The binder covers a mostly helical surface of a YdhG-like domain-containing protein from Micromonosporaceae. Helices near the target's N-terminus present a nonpolar patch bordered by charged residues, while a helical stretch near the C-terminus and its neighbouring loops offer a more polar face. The binder is an antibody Fv, whose heavy chain (HC) covers the patch and shares the polar face with the light chain (LC). All structures and binding outcomes here are in silico predictions from a model, not measurements.

Target sequence: MADLHAHRPADVDRFLAELNHPFKAEVVALRAIITGVDVRITEQIKWKAPSFSRGAYIATFNLRDRKRVHLVFHNPHLATIDSPLLEGAWPDRRMAYFADLTDVEAKRAELERVVAEIIRRSEAA

Starting design: VH: EVQLVQSGAEVKKPGESLKISCKGSGYSFTSYWTGWVRQMPGKGLEWMGIILMKYDFTRYSPSFQGQVTISADKSITTAYLQWSSLKASDTAMYYCARGLGKASLYFAYWGQGTLVTVSS VL: DIVMTQTPLSSPVTLGQPASISCRSSQSLSGLIGSNLLSWLQQRPGQPPRLLIYKASTRASGVPDRFSGSGAGTDFTLKISRVEAEDVGVYYCMQLYKNPITFGGGTKVEIK

Here is the predicted structure of the unmutated complex.
């Protein structure tokens, strides 16, 4: 069985090199931002998309959405994190959307804060 | 040290083709955005587009879409800006630039510029 | 496209005196997330642009502390507390909030 939170950056590199998606540039940028928050973040391909973890899931792209950049945060601590980046009301899931590269940059700081906060709450528990 | 070195000045006639270059060194060239900026004589700066060489994709400013081609050769860490048919209005200084960090569009490192003169 | 308007167009300054450059955007650069995606570039005569300030107020590495940026939303200011001879040049603001990236028209700083 595959490790649930494996670190397989070469698989993510290959996936992105082969990716045919209108928002490929934004996915590449967001990967760099998320993994840059904490060197302990692991990445792999899950559900046919880049997926990020630190002992628990943090976020996974929804690449079936071809009309916008669609990042799904999924983690037990999500409901306790308040952020204008996060949409939805599920117990353990939130959506984040990005329009283009400039919107990724506009939302970078808050994305970094949310990722860091997920990790901090997970480690405090 | 991060360096961007551009090809030399060009004097061309309208209708001629041209490809100018920007060679990066001192960093992981393919992992950073490289942008091109035009400065027409006596005028301000205009963003033309960007390329990320690791995944060989580009984005253009709407004003420059279809007017120029941005490309790269990863094996020699070089980005290119190319015209198939120059116009007198293409006379300008052209700069390449690299972002401050990975996935950054804050252009912090600049080439020395390539002066392109197109005259009949 | 977001239009960036700089004032003044020219700022002759006595050596050692302050200079203040304004940049106004046609739309807010802050959005819901609060980051101000505005940079200041310096272009000395005959030289390429140099990044001075990013995120409205963060000085780039190696930029002297006499340069400071401030502002939010649609109104931004670059200040030089005491102008030196090496500060002569054209200063541009640049927005990174929306595609396409756009620049102000420039403000020429010169010693009178």
């Amino acid at each position: 069985m595959a490790d649930l939170h494996a670190h397989r950056p070469a698989d993510v590199d290959r996936f992105l090199a082969e990716l045919n998606h209108p928002f490929k540039a934004e996915v590449v940028a967001l990967r760099a931002i998320i993994t840059g928050v904490d060197v302990r973040i692991t990445e792999q391909i899950k559900w046919k998309a880049p997926s990020f973890s630190r002992g628990a899931y943090i976020a996974t792209f929804n690449l079936r959405d071809r009309k916008r950049v669609h990042l799904v945060f999924h983690n037990p601590h999500l409901a306790t994190i308040d952020s204008p980046l996060l949409e939805g009301a599920w117990p353990d899931r939130r959506m984040a959307y990005f329009a283009d590269l400039t919107d990724v940059e506009a939302k970078r700081a808050e994305l970094e804060r949310v990722v860091a906060e997920i990790i901090r709450r997970s480690e405090a528990a | 040290e991060v360096q961007l070195v551009q090809s030399g000045a060009e004097v061309k006639k309208p209708g001629e083709s041209l490809k100018i270059s920007c060679k990066g060194s001192g960093y992981s060239f393919t992992s950073y955005w490289t942008g091109w900026v035009r400065q027409m004589p006596g005028k301000g700066l205009e963003w033309m587009g960007i390329i990320l060489m690791k995944y060989d994709f580009t984005r253009y400013s709407p004003s420059f879409q279809g007017q120029v081609t941005i490309s790269a050769d990863k094996s020699i860490t070089t980005a290119y800006l190319q015209w198939s048919s120059l116009k007198a209005s293409d006379t300008a200084m052209y700069y390449c630039a690299r972002g401050l960090g990975k996935a950054s569009l804050y252009f912090a490192y600049w080439g020395q510029g390539t002066l392109v003169t197109v005259s009949s | 496209d977001i239009v960036m308007t700089q004032t003044p167009l020219s700022s002759p300054v006595t050596l050692g005196q302050p200079a203040s450059i304004s940049c106004r955007s046609s739309q807010s650069l802050s959005g819901l997330i609060g980051s101000n995606l505005l940079s200041w570039l310096q272009q000395r005569p005959g030289q390429p642009p140099r990044l001075l300030i990013y995120k409205a107020s963060t000085r780039a590495s190696g930029v002297p502390d006499r340069f400071s940026g401030s502002g939010a939303g649609t109104d931004f200011t670059l200040k030089i507390s005491r102008v030196e001879a090496e500060d002569v040049g054209v200063y541009y603001c640049m927005q990174l909030y929306k595609n396409p990236i756009t620049f102000g028209g420039g403000t020429k700083v010169e010693i009178k």

Numbering is sequential along each chain. Binder residues are marked HC or LC, and unmarked residues belong to the target. Each step is compared with the working design, the best variant up to that point.

## Step 1: HC Y55F

HC Tyr55, in CDR-H2, lies against Leu16, Ala17 and Val28 and hydrogen-bonds to Asp13 and Arg31. It seems that Y55F, placed in the starting design, is favorable to predicted binding, and it is carried forward. The ring keeps its nonpolar neighbours and now rests on Asp13, without the hydrogen bonds. The hydroxyl may have cost more to desolvate than those bonds repaid.

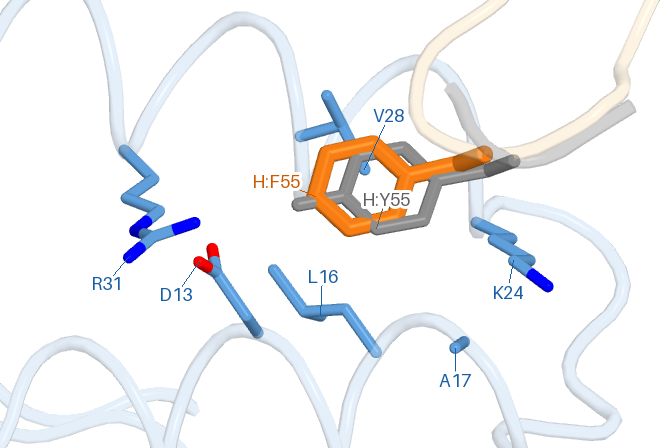
HC Y55F is shown with the old side chain in gray, the new one in orange, and target residues including Asp13, Leu16, Val28 and Arg31 in blue. These views use one predicted model apiece and draw its polar contacts as dashes; the description keeps to bonds found in a majority of the models.

## Step 2: HC Y106K

HC Tyr106, in CDR-H3, leans on Glu105. Given Y106K, the model would expect essentially unaltered binding, so the tyrosine stays. The lysine forms a salt bridge with Glu105 but also approaches Arg108, and the attraction and repulsion plausibly cancel.

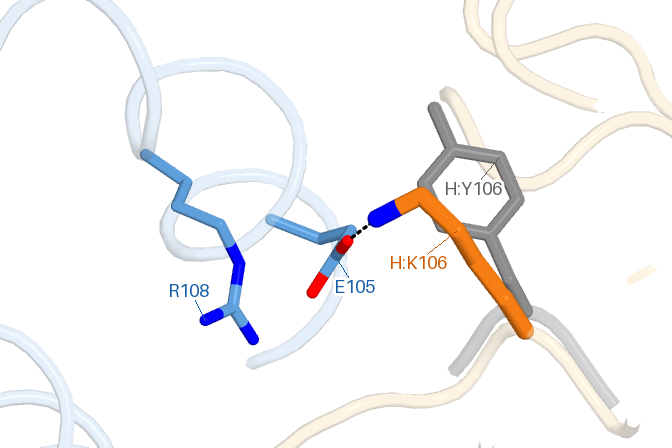
HC Y106K is shown with Glu105 and Arg108.

## Step 3: LC N99Y

LC Asn99, in CDR-L3, hydrogen-bonds through its backbone to Thr102. The predicted outcome of N99Y is a loss of binding, and it is set aside. The tyrosine only grazes Thr102, suggesting that its bulk pushes the backbone out of bonding position.

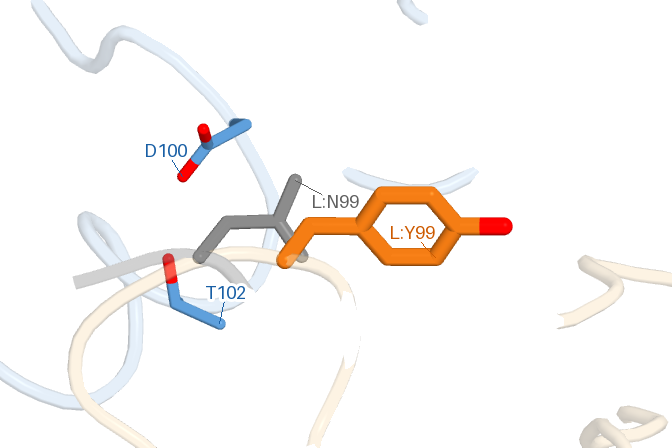
LC N99Y is shown with Asp100 and Thr102.

## Step 4: HC F57I

HC Phe57, in CDR-H2, contacts Ala25 and Val28. In the working design, F57I appears favorable to modelled binding and is retained. Isoleucine keeps both contacts and adds Lys24, while HC Trp33 settles against Ala25. A compact, branched side chain probably fits this helix better than a ring.

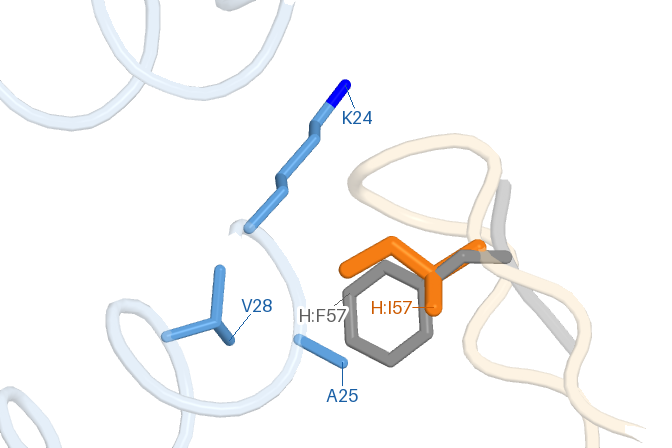
HC F57I is shown with Lys24, Ala25 and Val28.

## Step 5: LC N99S

LC Asn99 still holds Thr102 through its backbone. With N99S, the model expects much the same binding, and the asparagine remains. Serine preserves the bond, and LC Ser35 gains one to the Ala106 backbone. Set beside the tyrosine result, this suggests that a small polar residue suffices if the main chain stays in place.

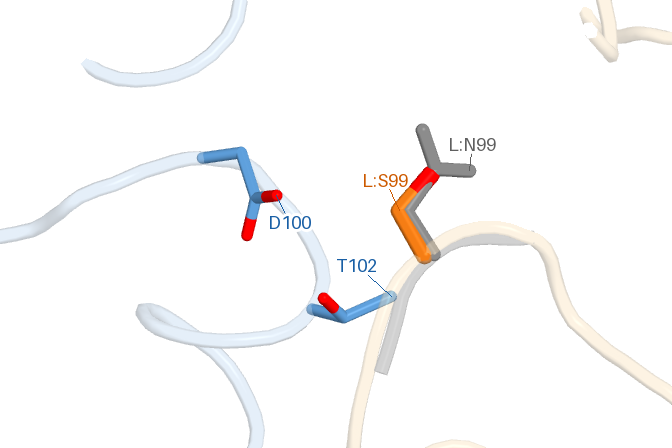
LC N99S is shown with Asp100 and Thr102.

## Step 6: HC I57Y

HC Ile57 sits against Lys24, Ala25 and Val28. The computed outcome of I57Y is a large loss of binding, so isoleucine is kept. The model cannot place this variant reliably, leaving no contacts to interpret. Crowding would fit the order of preference: isoleucine, then phenylalanine, then the still larger tyrosine.

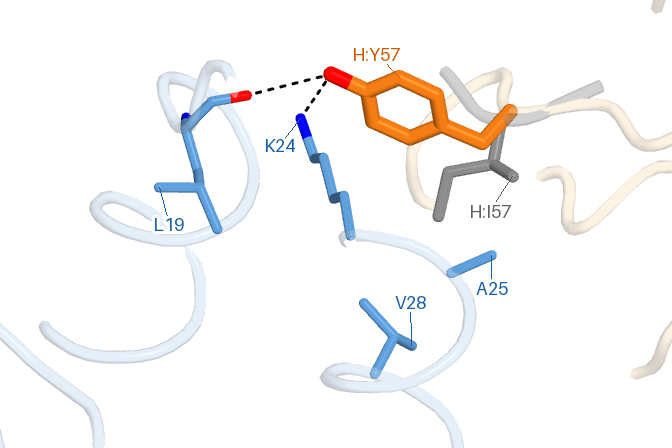
HC I57Y is shown with Leu19, Lys24, Ala25 and Val28.

## Step 7: HC F55Q

HC Phe55 covers Asp13, Leu16, Ala17 and Val28, and its backbone hydrogen-bonds to Lys24. F55Q seems strongly unfavorable to predicted binding and is dropped. Glutamine retains only Val28, presumably because a flexible amide cannot replace the broad nonpolar face of a ring.

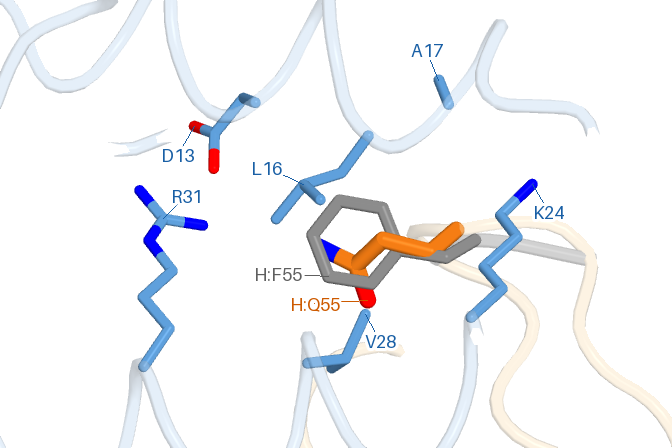
HC F55Q is shown with Asp13, Leu16, Ala17 and Val28.

## Step 8: HC F55K

Lysine now replaces the same HC Phe55 ring over Leu16, Ala17 and Val28. Given F55K, the model would expect greatly diminished binding, and phenylalanine stays. No dependable bound arrangement emerges. Burying a charge on this patch is probably costly, even with Asp13 nearby.

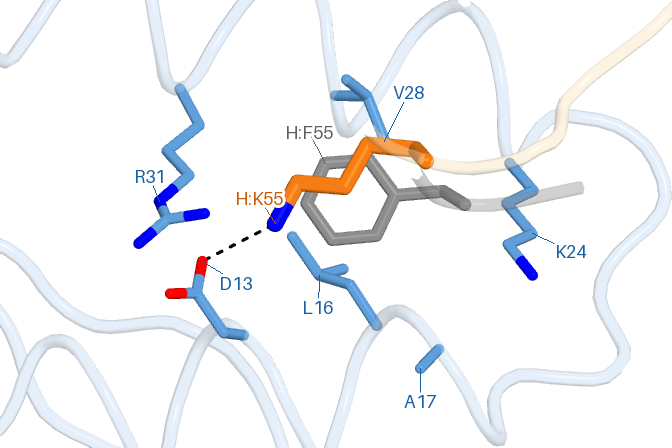
HC F55K is shown with Asp13, Leu16, Lys24, Val28 and Arg31.

## Step 9: HC R59Y

HC Arg59, in CDR-H2, forms a salt bridge with Glu26 and a hydrogen bond to the Pro22 backbone. The outcome of R59Y is a loss of predicted binding, so arginine is retained. Tyrosine touches Leu101 instead, which apparently does not make up for the polar interactions given up.

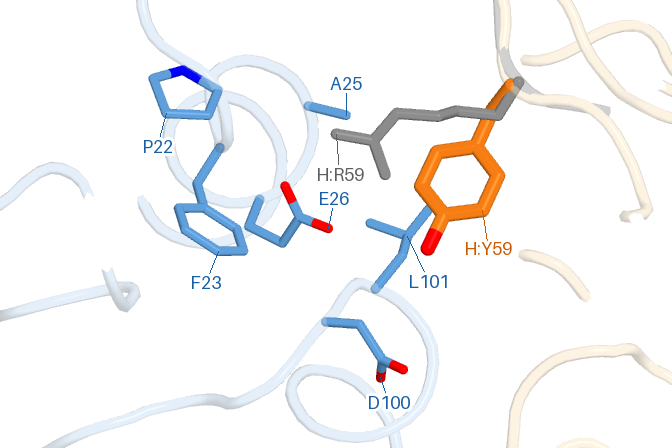
HC R59Y is shown with Pro22, Glu26 and Leu101.

## Step 10: LC L96S

LC Leu96, in CDR-L3, rests on Glu105. It seems that L96S is unfavorable to computed binding, and it is not adopted. Serine loses Glu105 and only brushes Thr102. Although HC Leu105 gains a contact with Thr102, the shorter side chain likely leaves a gap.

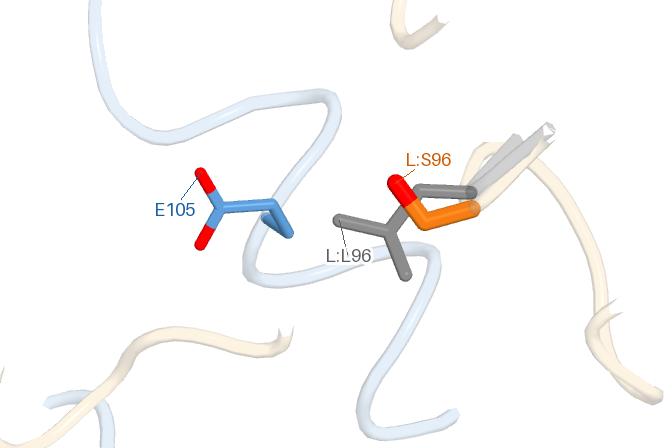
LC L96S is shown with Glu105.

## Step 11: LC I33V

LC Ile33, in CDR-L1, touches Pro84, Leu85, Lys107 and Glu110. With I33V, expected binding is about the same, and the working design stands. Valine keeps only Glu110, which implies that the other contacts contribute little from this position.

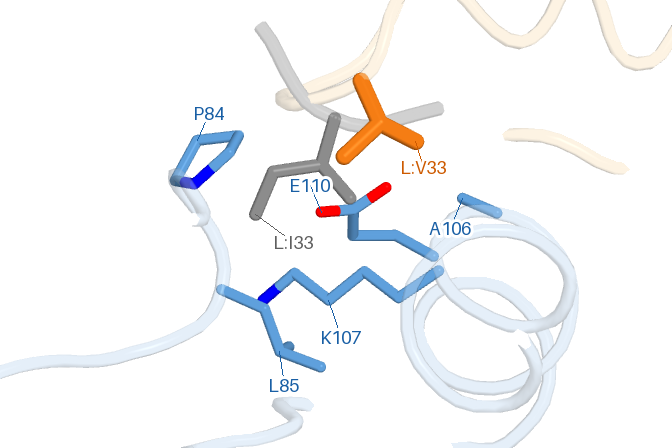
LC I33V is shown with Pro84, Leu85, Lys107 and Glu110.

## Step 12: LC L32D

LC Leu32, in CDR-L1, scarcely reaches Pro84. The modelled outcome of L32D is no real change in binding, and leucine stays. Aspartate is similarly remote, so the position probably faces solvent in this conformation of the loop.

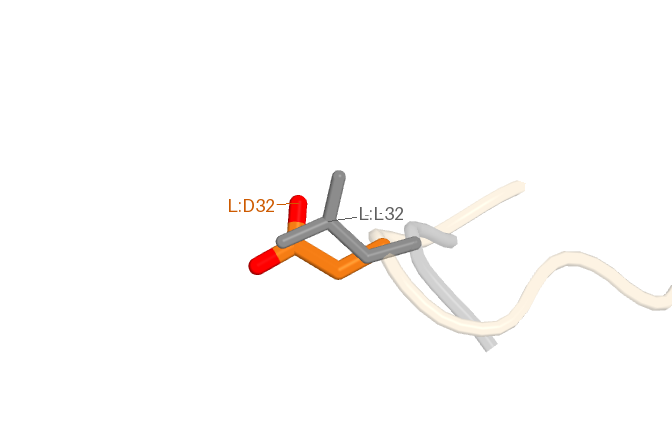
LC L32D is shown with no target residue close enough to be drawn.

## Step 13: HC F55N

HC Phe55 spans Asp13, Leu16, Ala17 and Val28. Placed in the working design, F55N appears highly unfavorable to predicted binding and is discarded. Asparagine keeps only Val28. CDR-H3 gains backbone hydrogen bonds to Glu105 and Arg108, while LC Asn99 loses its bond to Thr102. As with glutamine, uncovering the nonpolar patch is the likely cause.

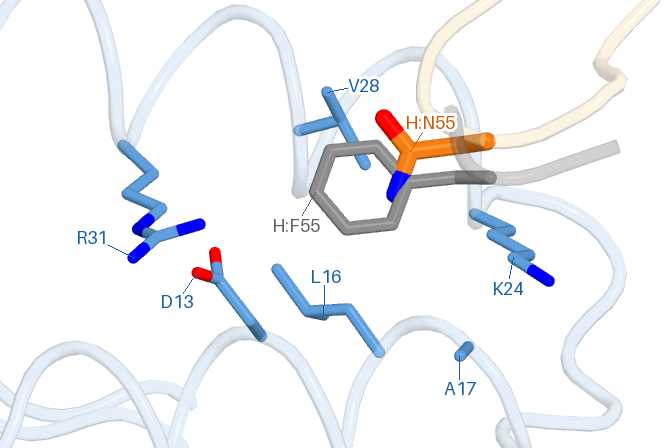
HC F55N is shown with Asp13, Leu16, Ala17 and Val28.

## Step 14: LC I33S

LC Ile33 lies among Pro84, Leu85, Lys107 and Glu110. Given I33S, the model would expect improved binding, and the substitution joins the working design. Serine contacts Ala109 and hydrogen-bonds to both the side chain and backbone of Glu110. Beside it, LC Leu32 now meets Leu85 and Lys107 and forms a main-chain hydrogen bond with Ala106. Since valine made little difference, the gain may reflect the hydroxyl and a resettled loop more than size alone.

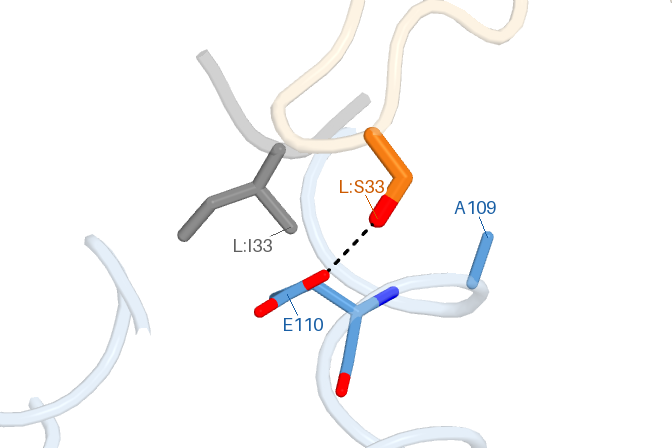
LC I33S is shown with Ala109 and Glu110, the old binder laid onto the new pose.

## Step 15: HC L52I

HC Leu52, in CDR-H2, makes marginal contact with Val28. The predicted outcome of L52I is a gain in binding, and it is kept. Isoleucine sits on Ala25, and HC Trp33 shifts from Ala25 to Ala29. Branching nearer the backbone may improve the fit, but the contacts explain this only partly: HC Ile57 loses Val28, HC Phe55 loses its bond to Lys24, and HC Lys54 nears the like-charged Arg31.

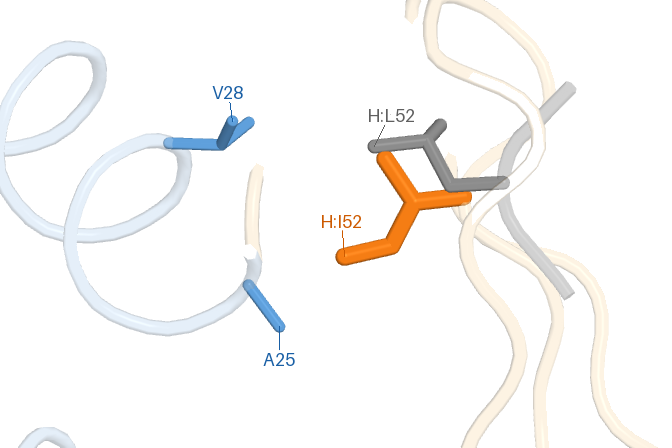
HC L52I is shown with Ala25 and Val28.

## Step 16: LC L96F

In the current working design, LC Leu96 only skims Thr102. It seems that L96F is unfavorable to modelled binding, so leucine remains. The ring reaches Glu105, a contact that does not explain the loss. With serine also disfavored, the site may need an intermediate size.

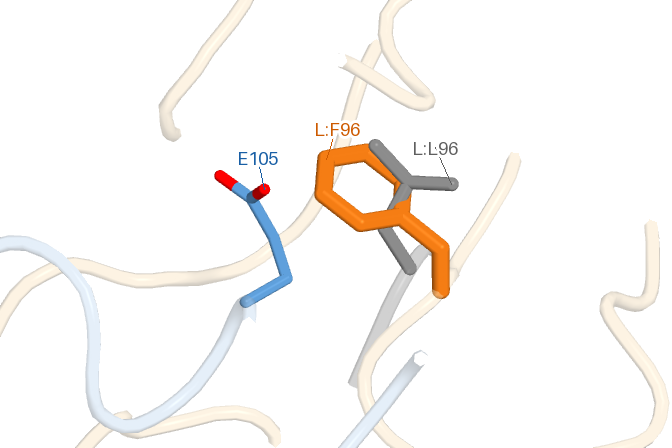
LC L96F is shown with Glu105.

## Step 17: LC L37R

LC Leu37, in CDR-L1, lies against Glu105 and Ala106. Given L37R, the model would expect diminished binding, and leucine is kept. Arginine preserves these contacts and adds a salt bridge with Glu105 and a hydrogen bond to its backbone, while LC Ser33 loses its packing against Glu110. The cost of burying a long, charged side chain may outweigh the new bonds.

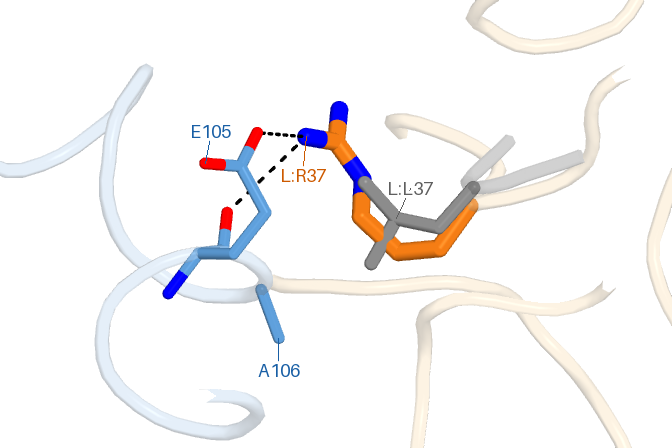
LC L37R is shown with Glu105 and Ala106.

## The resulting design and the target's preferences

The best design of the series carries HC L52I + Y55F + F57I together with LC I33S. Its predicted binding is far better than that of the start, and its interface is modelled with confidence.

Final design: VH: EVQLVQSGAEVKKPGESLKISCKGSGYSFTSYWTGWVRQMPGKGLEWMGIIIMKFDITRYSPSFQGQVTISADKSITTAYLQWSSLKASDTAMYYCARGLGKASLYFAYWGQGTLVTVSS VL: DIVMTQTPLSSPVTLGQPASISCRSSQSLSGLSGSNLLSWLQQRPGQPPRLLIYKASTRASGVPDRFSGSGAGTDFTLKISRVEAEDVGVYYCMQLYKNPITFGGGTKVEIK

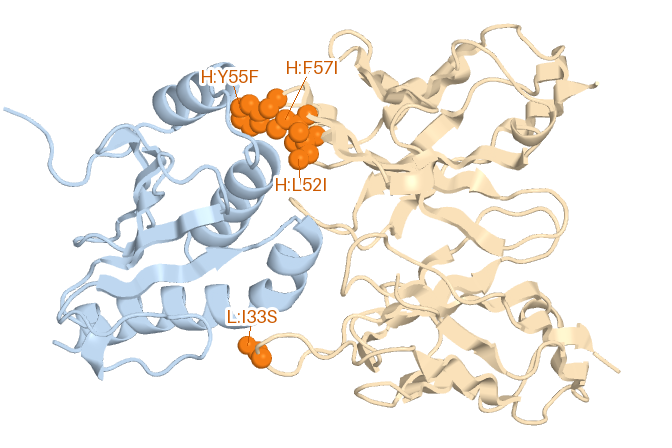
The whole final complex is shown with the target in pale blue, the binder in pale orange, and the side chains that differ from the start as orange spheres.

On the N-terminal helices, the predictions favor closely fitted nonpolar side chains from CDR-H2. HC position 55 calls for phenylalanine over Leu16, Ala17 and Val28; tyrosine serves less well, and an amide or lysine is heavily penalized. Isoleucine is preferred at HC positions 52 and 57, around Ala25, and rings, especially tyrosine, are best avoided at 57. At the edge of the patch, HC Arg59 supplies a useful partner for Glu26 and the Pro22 backbone.

On the C-terminal face, the predictions favor modest size: serine at LC position 33 beside Glu110, leucine at LC positions 37 and 96, and asparagine or serine at LC position 99, where the backbone bonds to Thr102. HC Trp33, HC Ala103 and LC Tyr97 also line the interface, but their preferences are untested. Aromatic bulk at LC positions 96 and 99 is disfavored, and adding a positive charge opposite Glu105 brings no predicted gain in binding, even when the salt bridge forms.